# Designing a minibinder for a MarR family regulator

The target is a DNA-binding MarR family transcriptional regulator from Actinoplanes.

Target sequence: MTTGHHTDQIPEAADAPATLRGITALCRASNLIRRELERVVLSDAELTWSSYDVLQLAISRRPIDTRTVAEISCLTKGAVSICANGLENRGLIRRGRHAEDQRRILLHPTAEGLRLITDVRPRLITEAQRLLRNPPDGVSHDAVALILHITRMQESAA

Starting binder: SREELERDLEDFEKYLMFVARRDFGADSIRDLSEEERKSVREVLRQYIPDDMVDRVFRRALRRARQ

Modelled complex:
Amino acid sequence: MTTGHHTDQIPEAADAPATLRGITALCRASNLIRRELERVVLSDAELTWSSYDVLQLAISRRPIDTRTVAEISCLTKGAVSICANGLENRGLIRRGRHAEDQRRILLHPTAEGLRLITDVRPRLITEAQRLLRNPPDGVSHDAVALILHITRMQESAA
Amino acid sequence: SREELERDLEDFEKYLMFVARRDFGADSIRDLSEEERKSVREVLRQYIPDDMVDRVFRRALRRARQ
Repeated sequence: MTTGHHTDQIPEAADAPATLRGITALCRASNLIRRELERVVLSDAELTWSSYDVLQLAISRRPIDTRTVAEISCLTKGAVSICANGLENRGLIRRGRHAEDQRRILLHPTAEGLRLITDVRPRLITEAQRLLRNPPDGVSHDAVALILHITRMQESAA
Repeated sequence: SREELERDLEDFEKYLMFVARRDFGADSIRDLSEEERKSVREVLRQYIPDDMVDRVFRRALRRARQ
């Protein structure tokens, strides 16, 4: 028996196995792209994608604490701590405590961190554009199309 | 905190002077023309919030007068 309520319901995604294949393809595309950017650009600066992301957030989202960095970057608090330790040991950031809550650790970029990002970011932009024109093996055309669509959205939001 | 702000401003001023030297060969903010200062400001704005850019420029100009 069908009622107006049942006929008005939006069904689950049309093909659940295809949905999983799509998510898997997206995750693989992300991993392959990050690996290539690390290999070609970030390794010269002795950065991984994770440590680059932590440094970039410390610059762009300041004031920021390590807890918020973990949330935005999708890293564990432990992984953020490891990245922050490495960056601080290189003099690229410093850690400070929040004046009113000493449990909050704030990340501050140093002049050297800013100098590094000034060198790295243009090279990342150039390589990212090259990658979309000539994607690594294993990155589907649909994943590239999605990235281009997101890119157009970011350009319009600016 | 005020101590953390001052440490940030010190680093941002060092960065300001790095950009000024890189782009215009300047050893002091006073050596930059108004047009050159606008260029340095635009570079800083890529990485530093506008209110902090303004603060660091004011700080650098005050210290250059001494």

All structures and binding outcomes described here are computed predictions, and none has been measured.

## The middle of the first helix

Problem: In the starting binder, which serves as the template, Y15 lies against target L114 and R115 and hydrogen-bonds to target T118. What does Y15M do?

Solution: The predicted effect is strongly negative, and the template is kept. The model cannot place this variant on the target with confidence. Methionine is flexible and has neither a ring nor a hydroxyl, so it probably gives up both broad packing and the hydrogen bond.

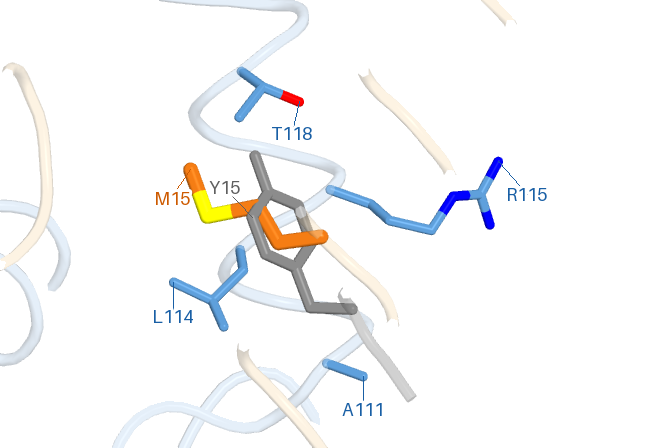
Y15M beside target A111, L114, R115 and T118, with the old side chain in gray, the new one in orange and target residues in blue. Only one of the repeated predictions is pictured each time, with dashes for its possible hydrogen bonds; the text counts only contacts that most of the models share.

Problem: Binder D11 forms a salt bridge with target R94, touches target T110 and hydrogen-bonds to the backbone of target A111. How does D11E fare?

Solution: The mutation is computed to be unfavorable. Glutamate retains the T110 and A111 contacts but loses the salt bridge. Its charge is the same, so the extra methylene probably leaves the carboxylate poorly placed to serve both polar partners.

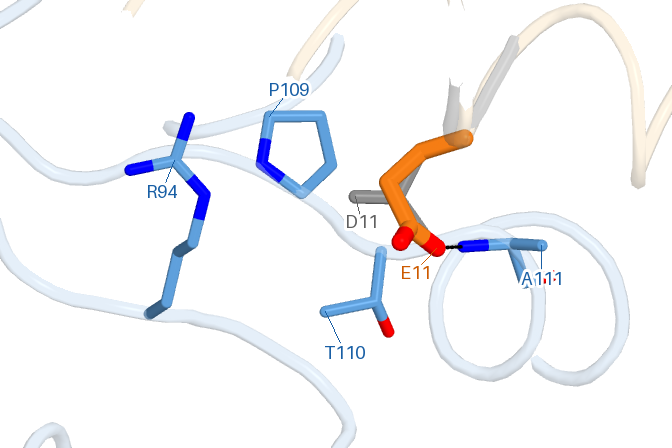
D11E with target R94, T110 and A111.

Problem: D11T puts a short, neutral side chain at the same site, between target R94, T110 and A111. What follows?

Solution: By the model, this variant is less likely to bind. Threonine keeps only the T110 contact. Binder E4 also loses a backbone hydrogen bond with R94, and binder D8 loses its salt bridge to R94 and hydrogen bond to target H108. D11, which stays, appears to support a wider polar network.

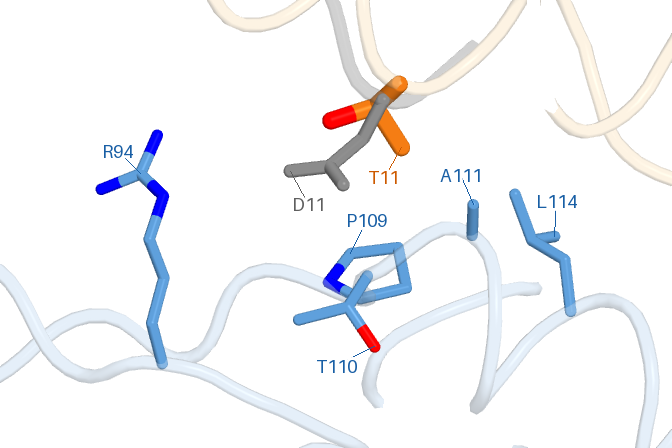
D11T with target R94, T110, A111 and L114.

Problem: The ring of binder F18 rests on target R115. What is the effect of F18A?

Solution: The predicted effect is negative. Alanine still touches R115, and binder Y15 gains a contact with target A111. A methyl group covers much less of an arginine than a ring does, which may explain the loss.

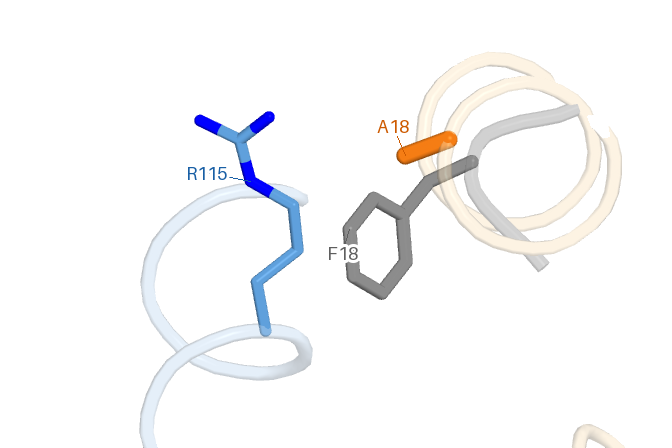
F18A next to target R115.

Problem: Binder F12 sits against target R62 and L114. What happens when F12Y adds a hydroxyl?

Solution: This mutation is computed to be favorable, and the variant becomes the template. Tyrosine preserves both contacts and adds a hydrogen bond to R62. The gain plausibly comes from offering a polar neighbor a partner without sacrificing the ring.

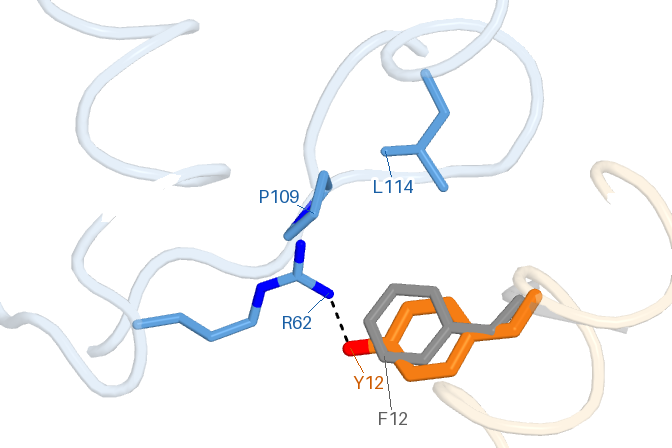
F12Y with target R62, P109 and L114.

Problem: Binder Y12 now touches target R62 and L114 and hydrogen-bonds to R62. How does Y12Q compare?

Solution: Binding is less likely, by the model, so Y12 stays. Glutamine only grazes the two target residues, and the hydrogen bond disappears. A flexible polar group seems a poor substitute for a flat ring against leucine.

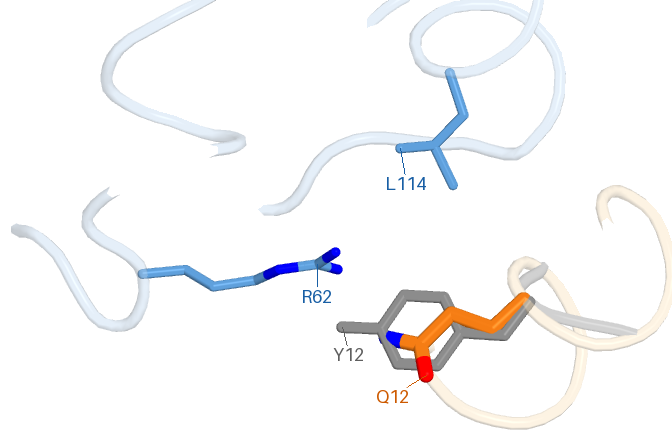
Y12Q with target R62 and L114.

## Along the first helix and across to a loop

Problem: Binder R7 leans on target R94, bringing two positive charges close together. What does the charge reversal R7D do?

Solution: It is computed to be unfavorable. Aspartate touches R94 without forming a salt bridge, and binder E4 loses its own bridge to that arginine. Another acid among binder E4, D8 and D11 may disturb the existing pairings.

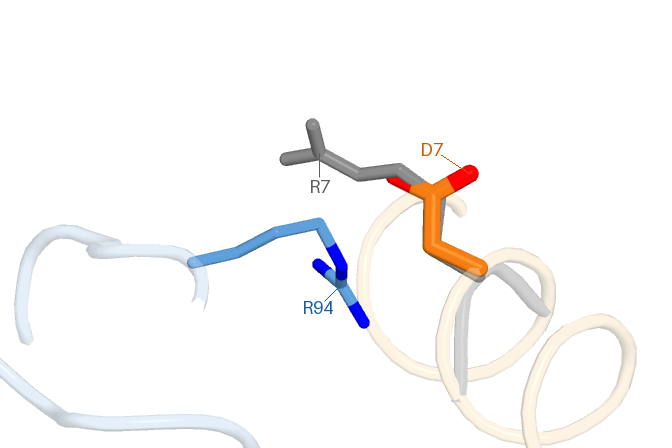
R7D beside target R94.

Problem: Binder Y15 contacts target L114 and R115 and hydrogen-bonds to target T118. How does Y15W fare?

Solution: The predicted effect is positive, and W15 joins Y12 in the template. Tryptophan keeps the L114 contact and a hydrogen bond to T118, though not the R115 contact. Binder D11 loses its bridge to target R94, and binder Y12 loses both its packing and its hydrogen bond with target R62. The broader indole may fit this surface better, but the contacts alone do not explain the gain.

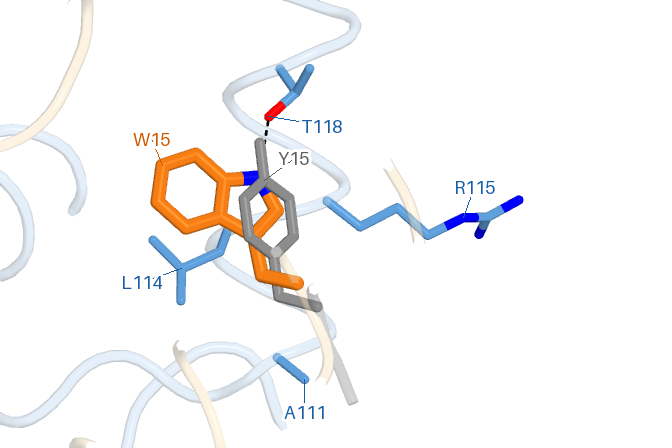
Y15W with target A111, L114, R115 and T118.

Problem: Binder I48, in a loop, only brushes target I59. Does removing a methyl group with I48V matter?

Solution: The model finds the variant less likely to bind, and I48 is retained. Valine makes the same marginal contact, so the interface offers no clear explanation.

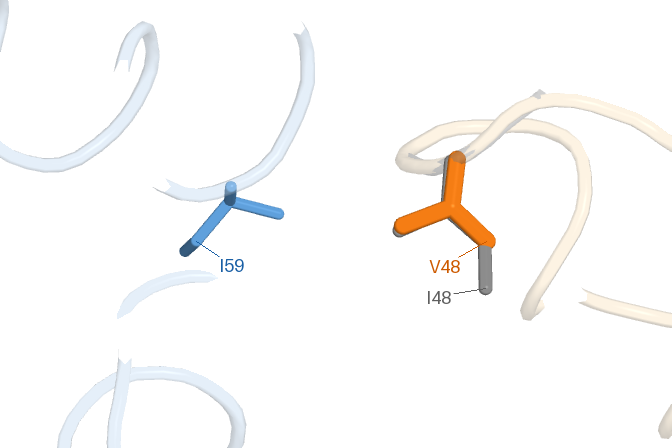
I48V near target I59.

## The aromatic residues of the first and second helices

Problem: Binder F18 still lies on target R115. What comes of enlarging the ring with F18W?

Solution: The variant is more likely to bind, by the model, and the template now carries F12Y+Y15W+F18W. W18 reaches target T118 as well as R115, and binder W15 gains a contact with R115. The two indoles, about a helical turn apart, probably cover this stretch of target helix more fully.

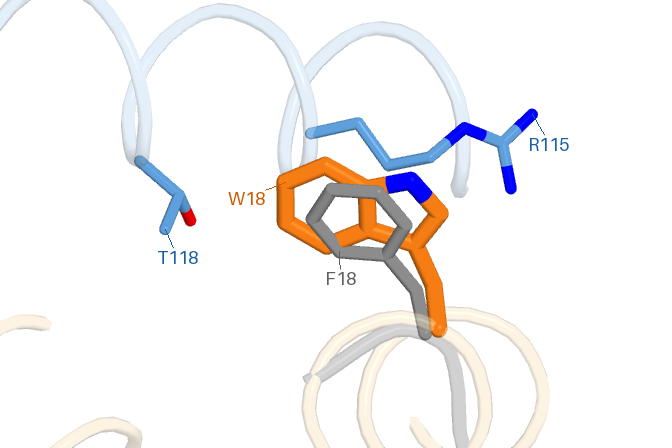
F18W with target R115 and T118.

Problem: Binder W15 rests against target L114 and R115 and donates a hydrogen bond to target T118. What does W15F change?

Solution: The predicted effect is negative. Phenylalanine keeps both packing contacts but cannot make the hydrogen bond. Binder Y12 leaves target P109 and regains its interactions with target R62. Together with the methionine and tyrosine results, this suggests that position 15 prefers a large ring bearing a donor.

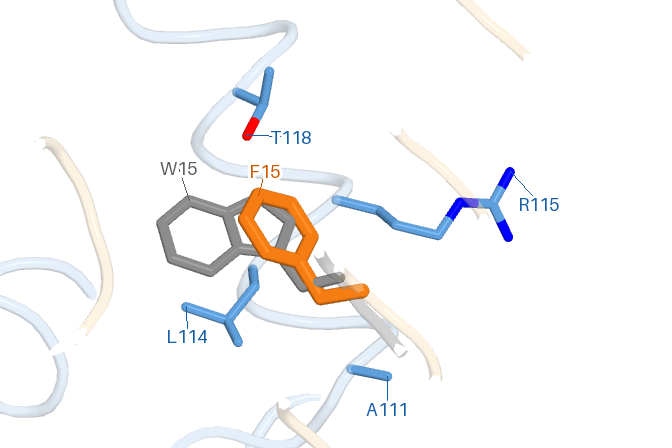
W15F with target L114, R115 and T118.

Problem: On the binder's second helix, Y47 meets target I117, T118 and R121. How does Y47W fare?

Solution: The mutation is computed to be unfavorable, so Y47 stays. Tryptophan keeps I117 and R121 and trades T118 for target I59. Binder W18 now touches target D119, binder R22 forms a salt bridge with it, and binder Q46 meets R121, while binder Y12 leaves target P109. The bulkier ring may shift the binder's seating; added contacts do not guarantee a better prediction.

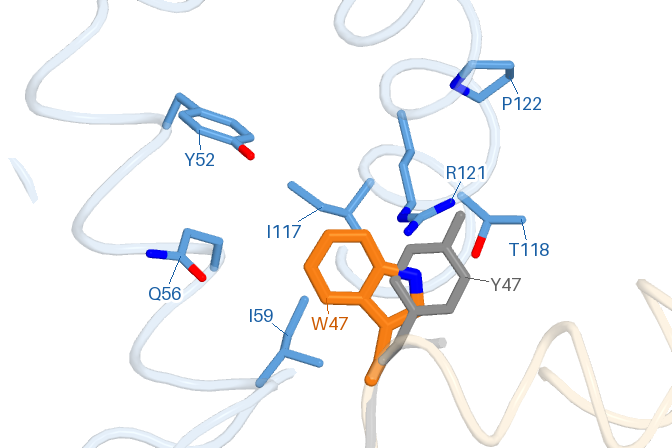
Y47W with target I59, I117, T118 and R121.

## Around the target's arginines

Problem: Binder M52, on the third helix, makes only glancing contact with target R62. What is the effect of M52D?

Solution: The predicted effect is neutral, and the template is unchanged. Aspartate forms a salt bridge with R62, which also gains a contact with binder D8 and a hydrogen bond with binder Y12. However, the positive charge of binder R55 now lies near R62, and Y12 leaves target P109. These changes may cancel.

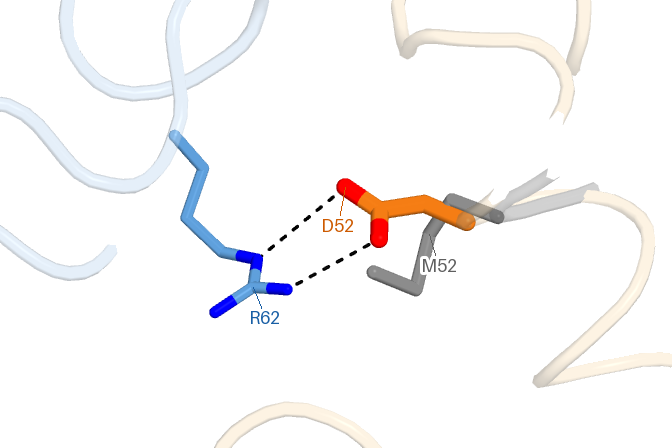
M52D beside target R62.

Problem: Binder R7 remains against the like-charged target R94. What happens with the uncharged replacement R7Q?

Solution: By the model, binding is about as likely as before, and R7 is kept. Glutamine still touches R94, and binder D8 gains a contact with target R62. Since neither removing nor reversing the charge helps, the repulsion probably costs little.

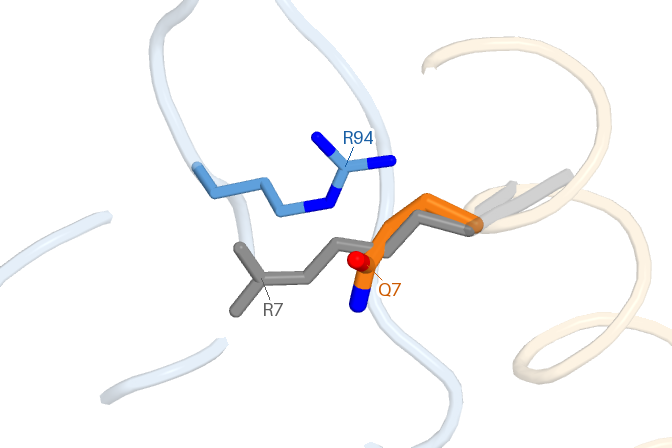
R7Q beside target R94.

Problem: Binder W18 spans target R115 and T118. How does the aliphatic replacement W18L compare?

Solution: It is computed to be unfavorable. Leucine touches target A111 and R115 but misses T118. Binder R22 gains a salt bridge with target D119, while binder D8, Y12 and W15 lose packing against target H108, P109 and R115, respectively. As with alanine, a smaller side chain seems to provide too little surface here.

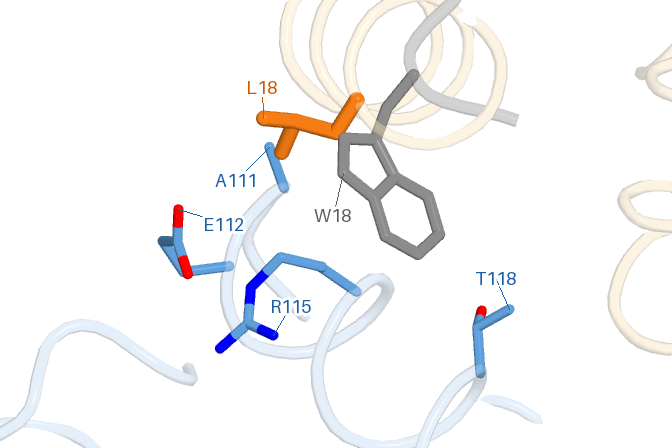
W18L with target A111, E112, R115 and T118.

Problem: Binder E4 forms a salt bridge with target R94 and touches target H108. What does the hydrophobic mutation E4I do?

Solution: The predicted effect is negative. Isoleucine loses both contacts and only skims target R62, and binder D8 loses its hydrogen bond to H108. Binder Y12 now hydrogen-bonds to the backbone of target I59, and binder I48 settles against I59. The pose appears to shift, suggesting that E4 helps hold this end of the helix in place.

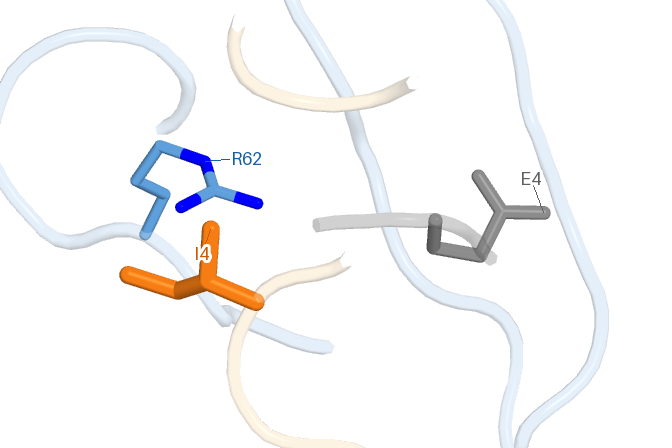
E4I near target R62, with the old binder laid onto the new pose.

Problem: Binder Q46, on the second helix, scarcely reaches target R121. What follows from Q46W?

Solution: This variant is less likely to bind, by the model, and is set aside. Tryptophan lies against target R121 and I125 and makes a backbone hydrogen bond with R121. These added contacts do not account for the result.

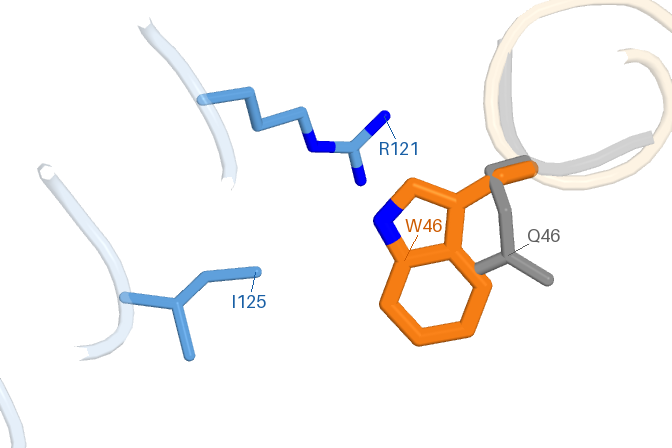
Q46W with target R121 and I125.

Problem: In the current template, binder Y12 sits against target P109 and L114. How does Y12H fare?

Solution: The mutation is computed to be neutral, so Y12 stays. Histidine keeps L114 but loses P109, and binder D8 gains a contact with target R62. Histidine is tolerated where glutamine is not, although in different templates, which suggests that a ring with a polar group suits this site.

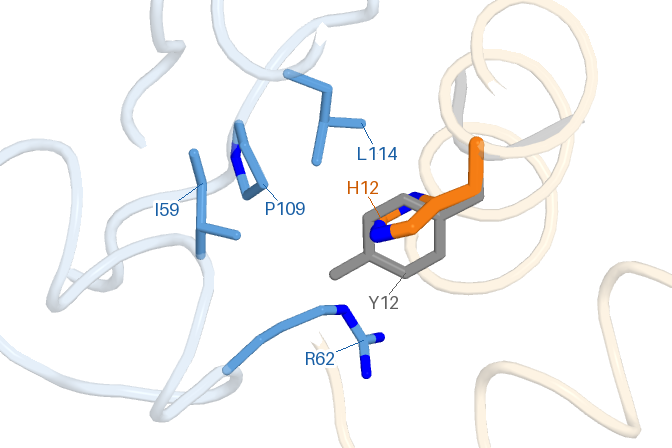
Y12H with target I59, R62, P109 and L114.

Problem: In this template, binder D11 again bridges to target R94, touches target T110 and A111, and hydrogen-bonds to the A111 backbone. What does D11R do?

Solution: The predicted effect is strongly negative, and D11 is retained. The model finds no reliable placement for the variant. Arginine probably repels R94, crowds a site suited to a short side chain and removes the acceptor for the backbone hydrogen bond.

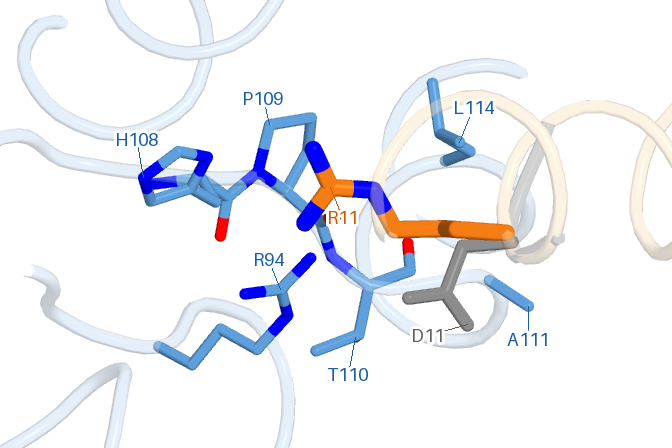
D11R with target R94, H108, T110 and A111, with the variant laid onto the template's pose.

## The whole interface

The best design carries F12Y+Y15W+F18W. By the model, it is far more likely to bind than the starting binder, and its interface is predicted with confidence.

Final binder: SREELERDLEDYEKWLMWVARRDFGADSIRDLSEEERKSVREVLRQYIPDDMVDRVFRRALRRARQ

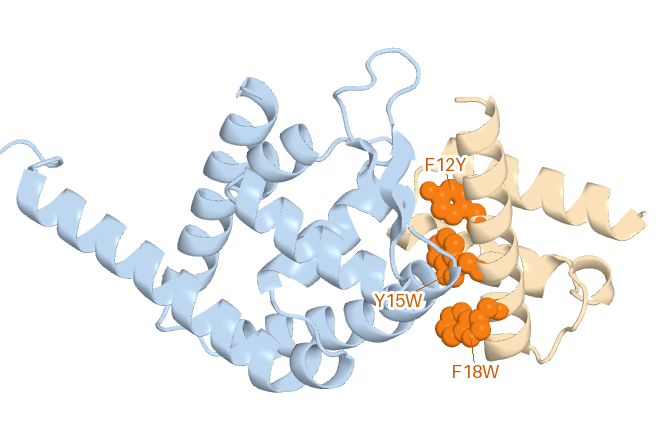
The final complex, with the target in pale blue, the binder in pale orange and the side chains changed by F12Y+Y15W+F18W as orange spheres.

The predictions favor a binder that lays aromatic rings along target L114, R115 and T118. Binder position 15 does best with tryptophan, which combines a broad face with a hydrogen bond to T118, and position 18 with a second tryptophan over R115 and T118. Position 12 suits a polar ring, tyrosine or histidine, against L114. At position 47, tyrosine is preferred to tryptophan beside target I117 and R121.

They also favor an acidic cluster of binder E4, D8 and D11 around target R94 and H108. Position 11 is sensitive to length as well as charge: of the residues tried, only aspartate reaches both R94 and the backbone of target A111. Binder position 7 accepts arginine or glutamine, and position 52 methionine or aspartate.

The predictions argue against nonaromatic side chains at binder positions 12, 15 and 18, a positive charge at 11, isoleucine at 4, aspartate at 7, valine at 48 and tryptophan at 46 or 47. Every predicted gain here comes from enlarging a ring on the first helix that already rests on the target.